Engineer: The target is a bacterial IstB-like ATP-binding domain-containing protein: MSDTAQAAVIQEHCKELKLAAVVRDYPALCRQARDGGWAYEDLLRELLEAEVTNRRQSTARRLLREAHFPDVKTLEQIDWPALKGVSRPKILEL

The starting nanobody, numbered sequentially along its chain, is: QVQLQESGGGLVQPGGSLRLSCAASGTPVSSSYMGWYRQAPGKERELVASISRNGYTRYAESVEGRFTISRDNVKNTLYLQMNSLKPEDTAMYYCRDDYSASWGQGTQVTVSS

In silico complex, binder last:
């Protein structure tokens, strides 16, 4: 498989799996791994850590935004006893 | 466009120390994968030290314990602190940004009596 074809497959898989940091960083990490003589597991760990770090940063940014603009009226309007009696709609099963 | 400019090389006696600097523009060093390479006469260019986006560092076995890679976000600069220098460390030293695959022009380090 050519380098261009392999890159296209990697990019498509990362898109489907929502691995934004892996697709961003894998060319640079692969260069460091080749030049540094890394074990394959080291490269895998670094790619996974890039994704984990990216998701933690994205989650922190989202929670900060939500904490700034909470919708208290929406929460107070929820009928909690009725929600406990509601299962997922069986319509999706039909 | 990424530009990298190394400095801090020179002539030093065995056992001495030098700090190399790599001033970067067009890429933030704090969010890139970067490294220091060296090339001695008649030899292939080899990786000496690398730093990942998250700050993890790795070193060639020949320099581990003697060299330290670091970066400064304010100055947008990558460093290589070289201690306990040996004649075998004599080489042209290059900074690289692995995101752009860009190289600096190099700075010469010569370790001699």
């Amino acid at each position: 498989m050519s380098d261009t074809a392999q890159a296209a497959v990697i990019q498509e898989h990362c898109k489907e799996l929502k691995l934004a940091a892996v697709v961003r960083d894998y060319p640079a990490l692969c260069r460091q791994a080749r030049d540094g003589g890394w074990a394959y597991e080291d490269l895998l760990r670094e790619l996974l850590e890039a994704e984990v770090t990216n998701r933690r940063q994205s989650t922190a940014r989202r929670l900060l935004r939500e904490a700034h603009f909470p919708d208290v009226k929406t929460l107070e309007q929820i009928d909690w006893p009725a929600l406990k009696g509601v299962s997922r709609p069986k319509i999706l099963e039909l | 466009q990424v530009q990298l400019q190394e400095s801090g090389g020179g002539l030093v006696q065995p056992g001495g120390s030098l700090r190399l600097s790599c001033a970067a523009s067009g890429t933030p060093v704090s969010s890139s994968y970067m490294g220091w390479y060296r090339q001695a006469p008649g030899k292939e260019r080899e990786l000496v030290a690398s730093i990942s986006r998250n700050g993890y560092t790795r070193y060639a076995e020949s320099v581990e314990g003697r060299f330290t890679i670091s970066r400064d976000n304010v100055k947008n600069t990558l460093y290589l602190q070289m201690n306990s220098l040996k004649p075998e460390d004599t080489a042209m030293y290059y900074c690289r940004d692995d995101y752009s695959a860009s190289w600096g022009q190099g700075t010469q380090v010569t370790v001699s009596s």

Analyst: Every structure and every verdict on binding here comes from computation, not measurement.

Engineer: What does Tyr99Thr in the binder's CDR3 do?

Analyst: The rank is essentially unchanged, so the start remains the working design. Tyr99 hydrogen-bonds to the target's Asp25 and rests against Asp25 and Ala28, whereas threonine only grazes Ala28. The binder's Arg53 gains a salt bridge to Asp25, which may compensate.

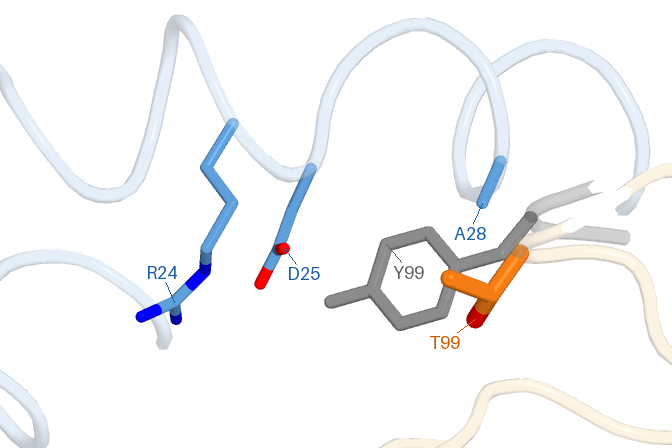
Tyr99Thr near Arg24, Asp25 and Ala28, with the old side chain gray, the new one orange and target residues blue. Throughout, dashed lines are the polar contacts of just the one model drawn; only those that persist from model to model count as bonds in the text.

Engineer: How about Tyr33Gly in CDR1, Arg53His in CDR2 and Tyr99Leu together?

Analyst: That ranks far worse. Tyr33 normally hydrogen-bonds to Asp25 and lies across the target's Asp25, Ala28, Leu29 and Gln32, while Arg53 leans on Arg24. The variant has no reliable placement, so its contacts can't be read and no single replacement can be blamed.

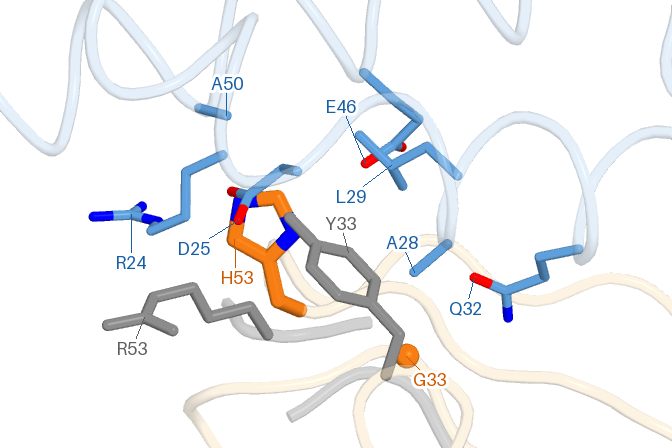
Tyr33Gly and Arg53His, with target residues including Arg24, Asp25, Leu29 and Gln32.

Engineer: And Ser52Phe and Asn54Gly in CDR2, with Tyr99Phe?

Analyst: The rank drops sharply, and the pose is again uncertain. Ser52 sits just within reach of the target's Gln32 and Glu46, where a ring might not fit. Glycine cannot make Asn54's hydrogen bond to the target's Thr53, and phenylalanine lacks Tyr99's hydroxyl. Any of these could contribute.

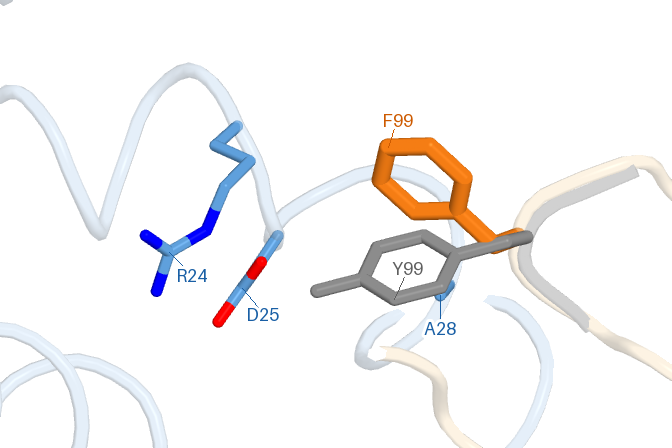
Tyr99Phe beside the target's Arg24, Asp25 and Ala28.

Engineer: What happens with Tyr33Asn alone?

Analyst: It ranks far lower, with no trustworthy bound position. Asparagine can form hydrogen bonds, but it probably lacks the reach and flat surface to span the target helix from Asp25 to Gln32.

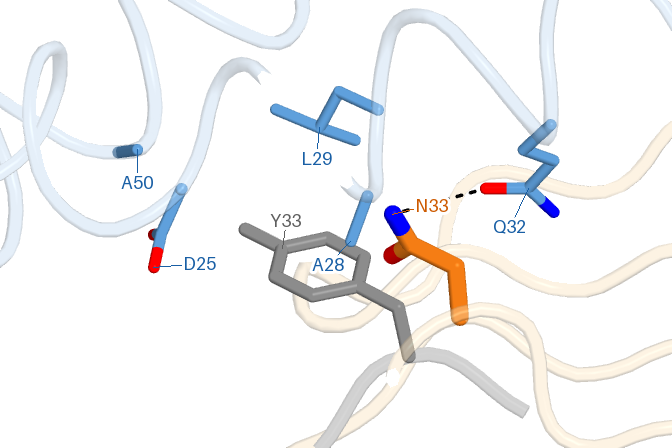
Tyr33Asn facing the target's Asp25, Ala28, Leu29 and Gln32.

Engineer: Suppose the step combines Tyr33His with Asp98Leu and Tyr99Gln in CDR3.

Analyst: Predicted binding is weaker. His33 keeps the Asp25 bond and most of the packing, but misses Gln32. Leu98 trades aspartate's hydrogen bond to Gln32 for wider packing, and Gln99 bonds to the target's Arg24 backbone instead of Asp25. The binder also loses backbone bonds from Met34 and Ile51 to Gln32, plus Asn54's bond to Thr53. A looser hold on Gln32 is plausible, though the replacements can't be separated.

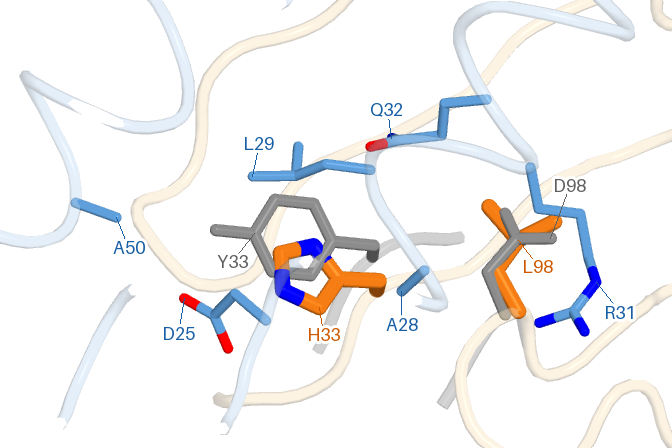
Tyr33His and Asp98Leu, with target residues including Asp25, Ala28, Arg31 and Gln32.

Engineer: Further along CDR3, how does Ala101Trp fare?

Analyst: It ranks worse. Alanine hardly reaches the target's Arg31, and tryptophan lies against it. That added contact doesn't explain the decline.

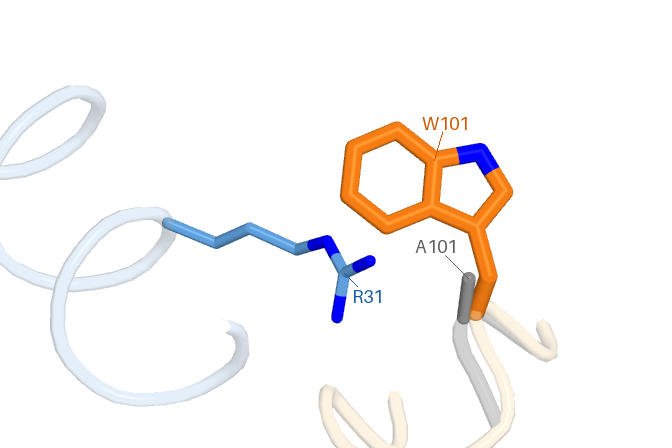
Ala101Trp beside the target's Arg31, with the old binder overlaid on the new pose.

Engineer: What about Tyr99Asp?

Analyst: Predicted affinity decreases. Like threonine, aspartate only brushes Ala28 and leaves Asp25 to pair with the binder's Arg53. Here, though, the binder's Tyr56 loses its hydrogen bond to Glu49, and a negative charge near the target's Asp25 may be unwelcome.

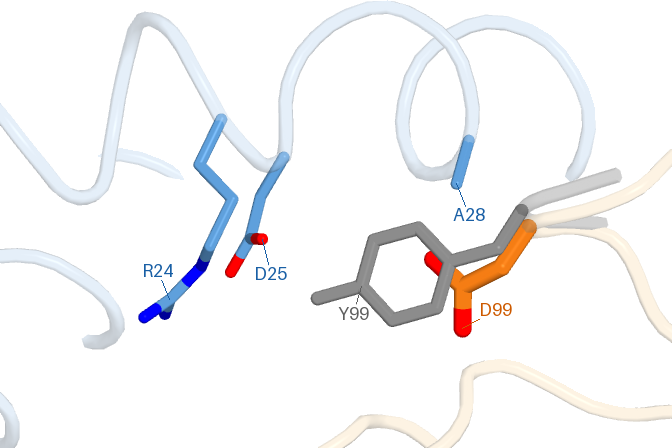
Tyr99Asp near the target's Arg24, Asp25 and Ala28.

Engineer: And Ala101Tyr?

Analyst: The rank holds about level. Tyrosine settles against Arg31, and the binder's Arg96 no longer sits close to that like charge. Neither aromatic replacement helps, which suggests that covering Arg31 from this position is not enough.

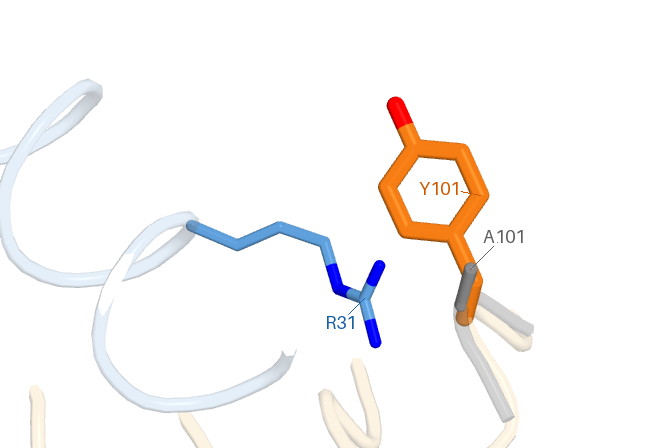
Ala101Tyr beside the target's Arg31.

Engineer: What comes of Tyr33Ser?

Analyst: It ranks much worse, without a dependable pose. Serine retains a hydroxyl but no ring to carry it toward Asp25 or cover Ala28 and Leu29. Together with the asparagine result, this suggests that polarity alone cannot substitute for Tyr33.

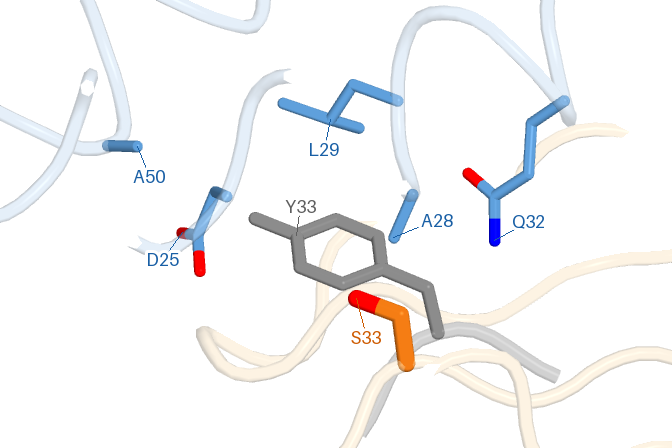
Tyr33Ser facing the target's Asp25, Ala28, Leu29 and Gln32.

Engineer: How does Asn54Ala compare?

Analyst: Predicted binding weakens. Asn54 touches and hydrogen-bonds to the target's Thr53, while alanine keeps no consistent contact. The longer, polar side chain seems to secure this edge of the interface.

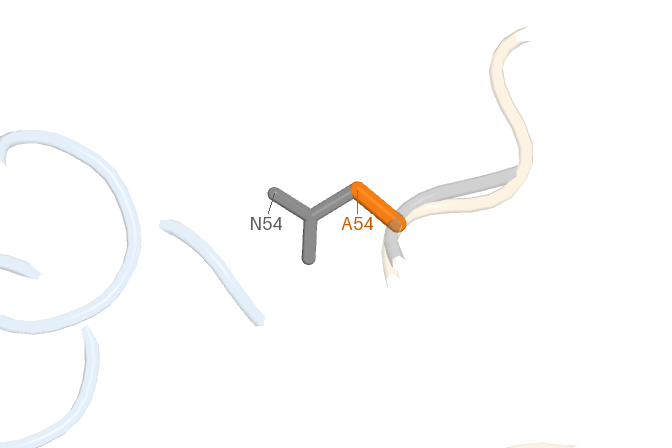
Asn54Ala with the old binder overlaid on the new pose, and no target residue near enough to draw.

Engineer: Take Ser52Thr, Tyr99Thr and Ala101Glu in one step.

Analyst: This ranks higher and becomes the working design. Thr52 hydrogen-bonds to and presses against the target's Glu46, which serine scarcely met, and Glu101 forms a salt bridge with Arg31. Thr99 makes little contact, and Arg53 again pairs with Asp25. The binder's Tyr56 shifts its bond from Glu49 to Arg45, while Asn54 loses its bond to Thr53. Since Tyr99Thr alone was neutral, the gain probably involves Thr52, Glu101 or both.

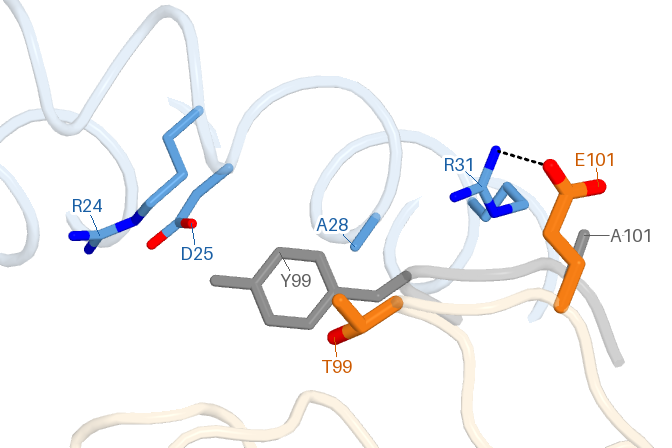
Tyr99Thr and Ala101Glu with the target's Arg24, Asp25, Ala28 and Arg31.

Engineer: From there, what do Thr52Ser, Asn54Ser and Glu101Ala do?

Analyst: They rank lower, so all three positions stay as they are. Ser52 still bonds to Glu46 but no longer packs against it. Ser54 gives up Thr53 for faint contact with Glu46 and Glu49, and Ala101 loses the Arg31 salt bridge. Each loss could matter.

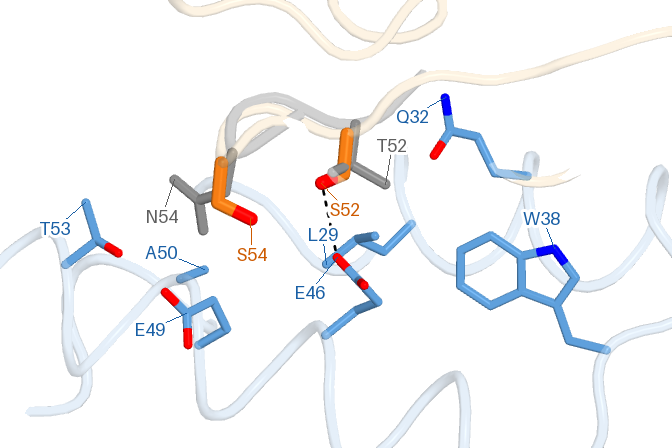
Thr52Ser and Asn54Ser, with target residues including Glu46, Glu49 and Thr53.

Engineer: What about Arg96Lys in CDR3?

Analyst: Predicted affinity is about the same, and Arg96 stays. Lysine gives up arginine's salt bridge to the target's Asp35, and the binder's Asp98 loses its bond to Gln32. Lysine also avoids the close approach to positively charged Arg31, so the effects may cancel.

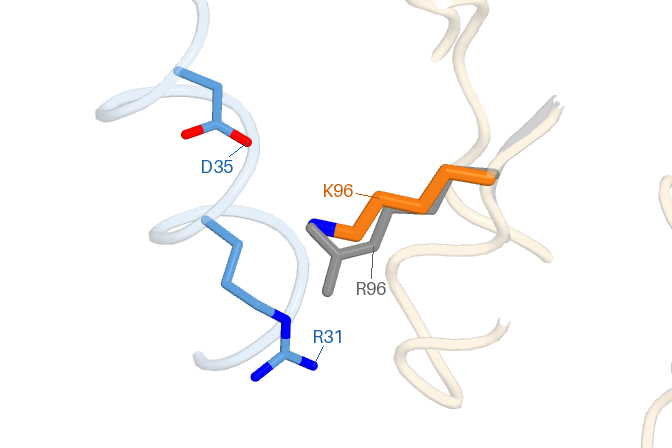
Arg96Lys near the target's Arg31 and Asp35.

Engineer: And Asp98Phe?

Analyst: Predicted affinity increases, and Phe98 joins the working design. Aspartate hydrogen-bonded to Gln32 but sat near the target's Asp35, another negative charge. Phenylalanine keeps the backbone bond to Arg31 and spreads over Ala28, Arg31 and Gln32. Elsewhere in the binder, Ser50 gains a bond to Gln32 as Tyr33 and Met34 lose contact with it, and Asn54 regains its Thr53 bond. Broader packing and less repulsion are likely reasons. Leucine covered the same residues earlier, but its accompanying replacements obscure its effect.

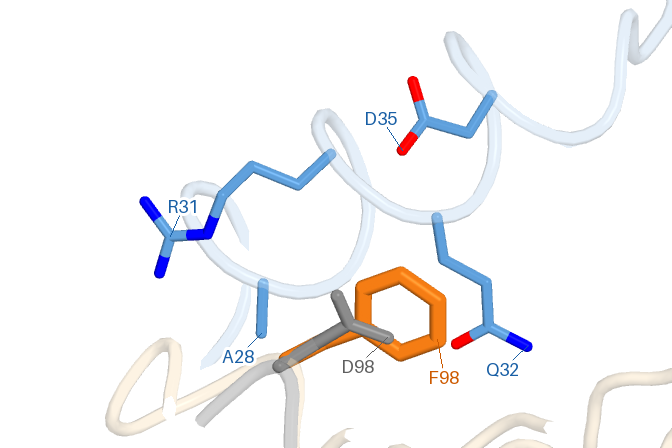
Asp98Phe with the target's Ala28, Arg31, Gln32 and Asp35.

Engineer: What does Tyr56Ala in CDR2 do?

Analyst: It ranks better and is carried forward. Tyr56 lay against the target's Trp38, Arg45 and Glu46 and bonded to Arg45, whereas alanine merely skims Glu46. Yet Tyr33 and Met34 recover their Gln32 contacts and Arg53 rests on Arg24 again, while Ser50 leaves Gln32 and Thr52 leaves Trp38. Removing the ring may let the binder seat more comfortably on the central helix.

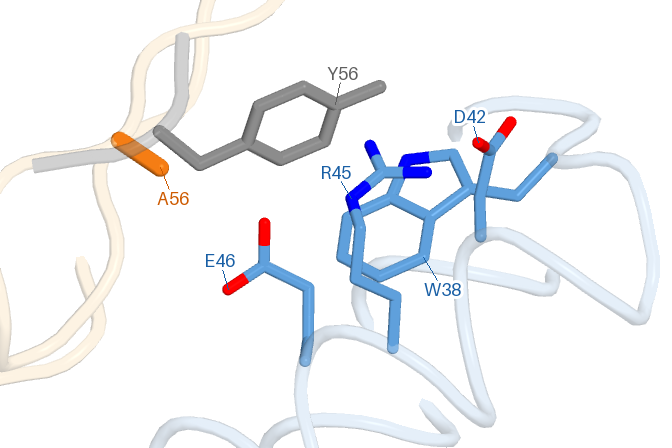
Tyr56Ala near the target's Trp38, Asp42, Arg45 and Glu46.

Engineer: How does Thr99Ile fare?

Analyst: The rank hardly moves, so Thr99 stays. Both side chains only graze the target's Ala28 and Arg31, leaving a more hydrophobic residue little to bury.

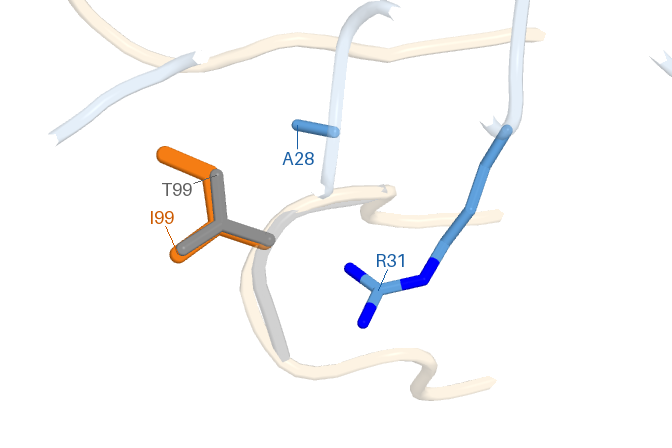
Thr99Ile near the target's Ala28 and Arg31.

Engineer: Which design is best overall?

Analyst: The one carrying Ser52Thr, Tyr56Ala, Asp98Phe, Tyr99Thr and Ala101Glu. It ranks far better than the start and has a confidently predicted interface: QVQLQESGGGLVQPGGSLRLSCAASGTPVSSSYMGWYRQAPGKERELVASITRNGATRYAESVEGRFTISRDNVKNTLYLQMNSLKPEDTAMYYCRDFTSESWGQGTQVTVSS

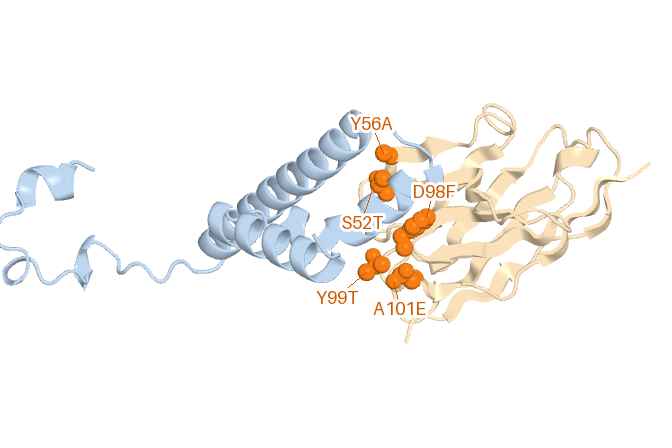
The final complex, with the target pale blue, the binder pale orange and side chains that differ from the start as orange spheres.

Engineer: What does this target want from a binder?

Analyst: The predictions favor broad coverage of the target helix from Asp25 to Gln32. The binder's Tyr33 supplies a ring and a hydrogen bond to Asp25, Phe98 adds an uncharged packing surface, and the backbones of Met34 and Ile51 bond to Gln32.

Around that core, they favor complementary charges: the binder's Arg53 with the target's Asp25, Arg58 with Glu46, Arg96 with Asp35, and Glu101 with Arg31. Lysine is tolerated at 96, and the benefits of Glu101 and Thr52 are not shown individually. Framework residues Tyr37 and Leu47 also meet Asp35, while Asn54 provides a polar contact with Thr53.

On the binder, they favor alanine over tyrosine at 56 and accept threonine or isoleucine at 99. They argue against small side chains at 33, alanine at 54, aspartate at 98 or 99, and tryptophan at 101.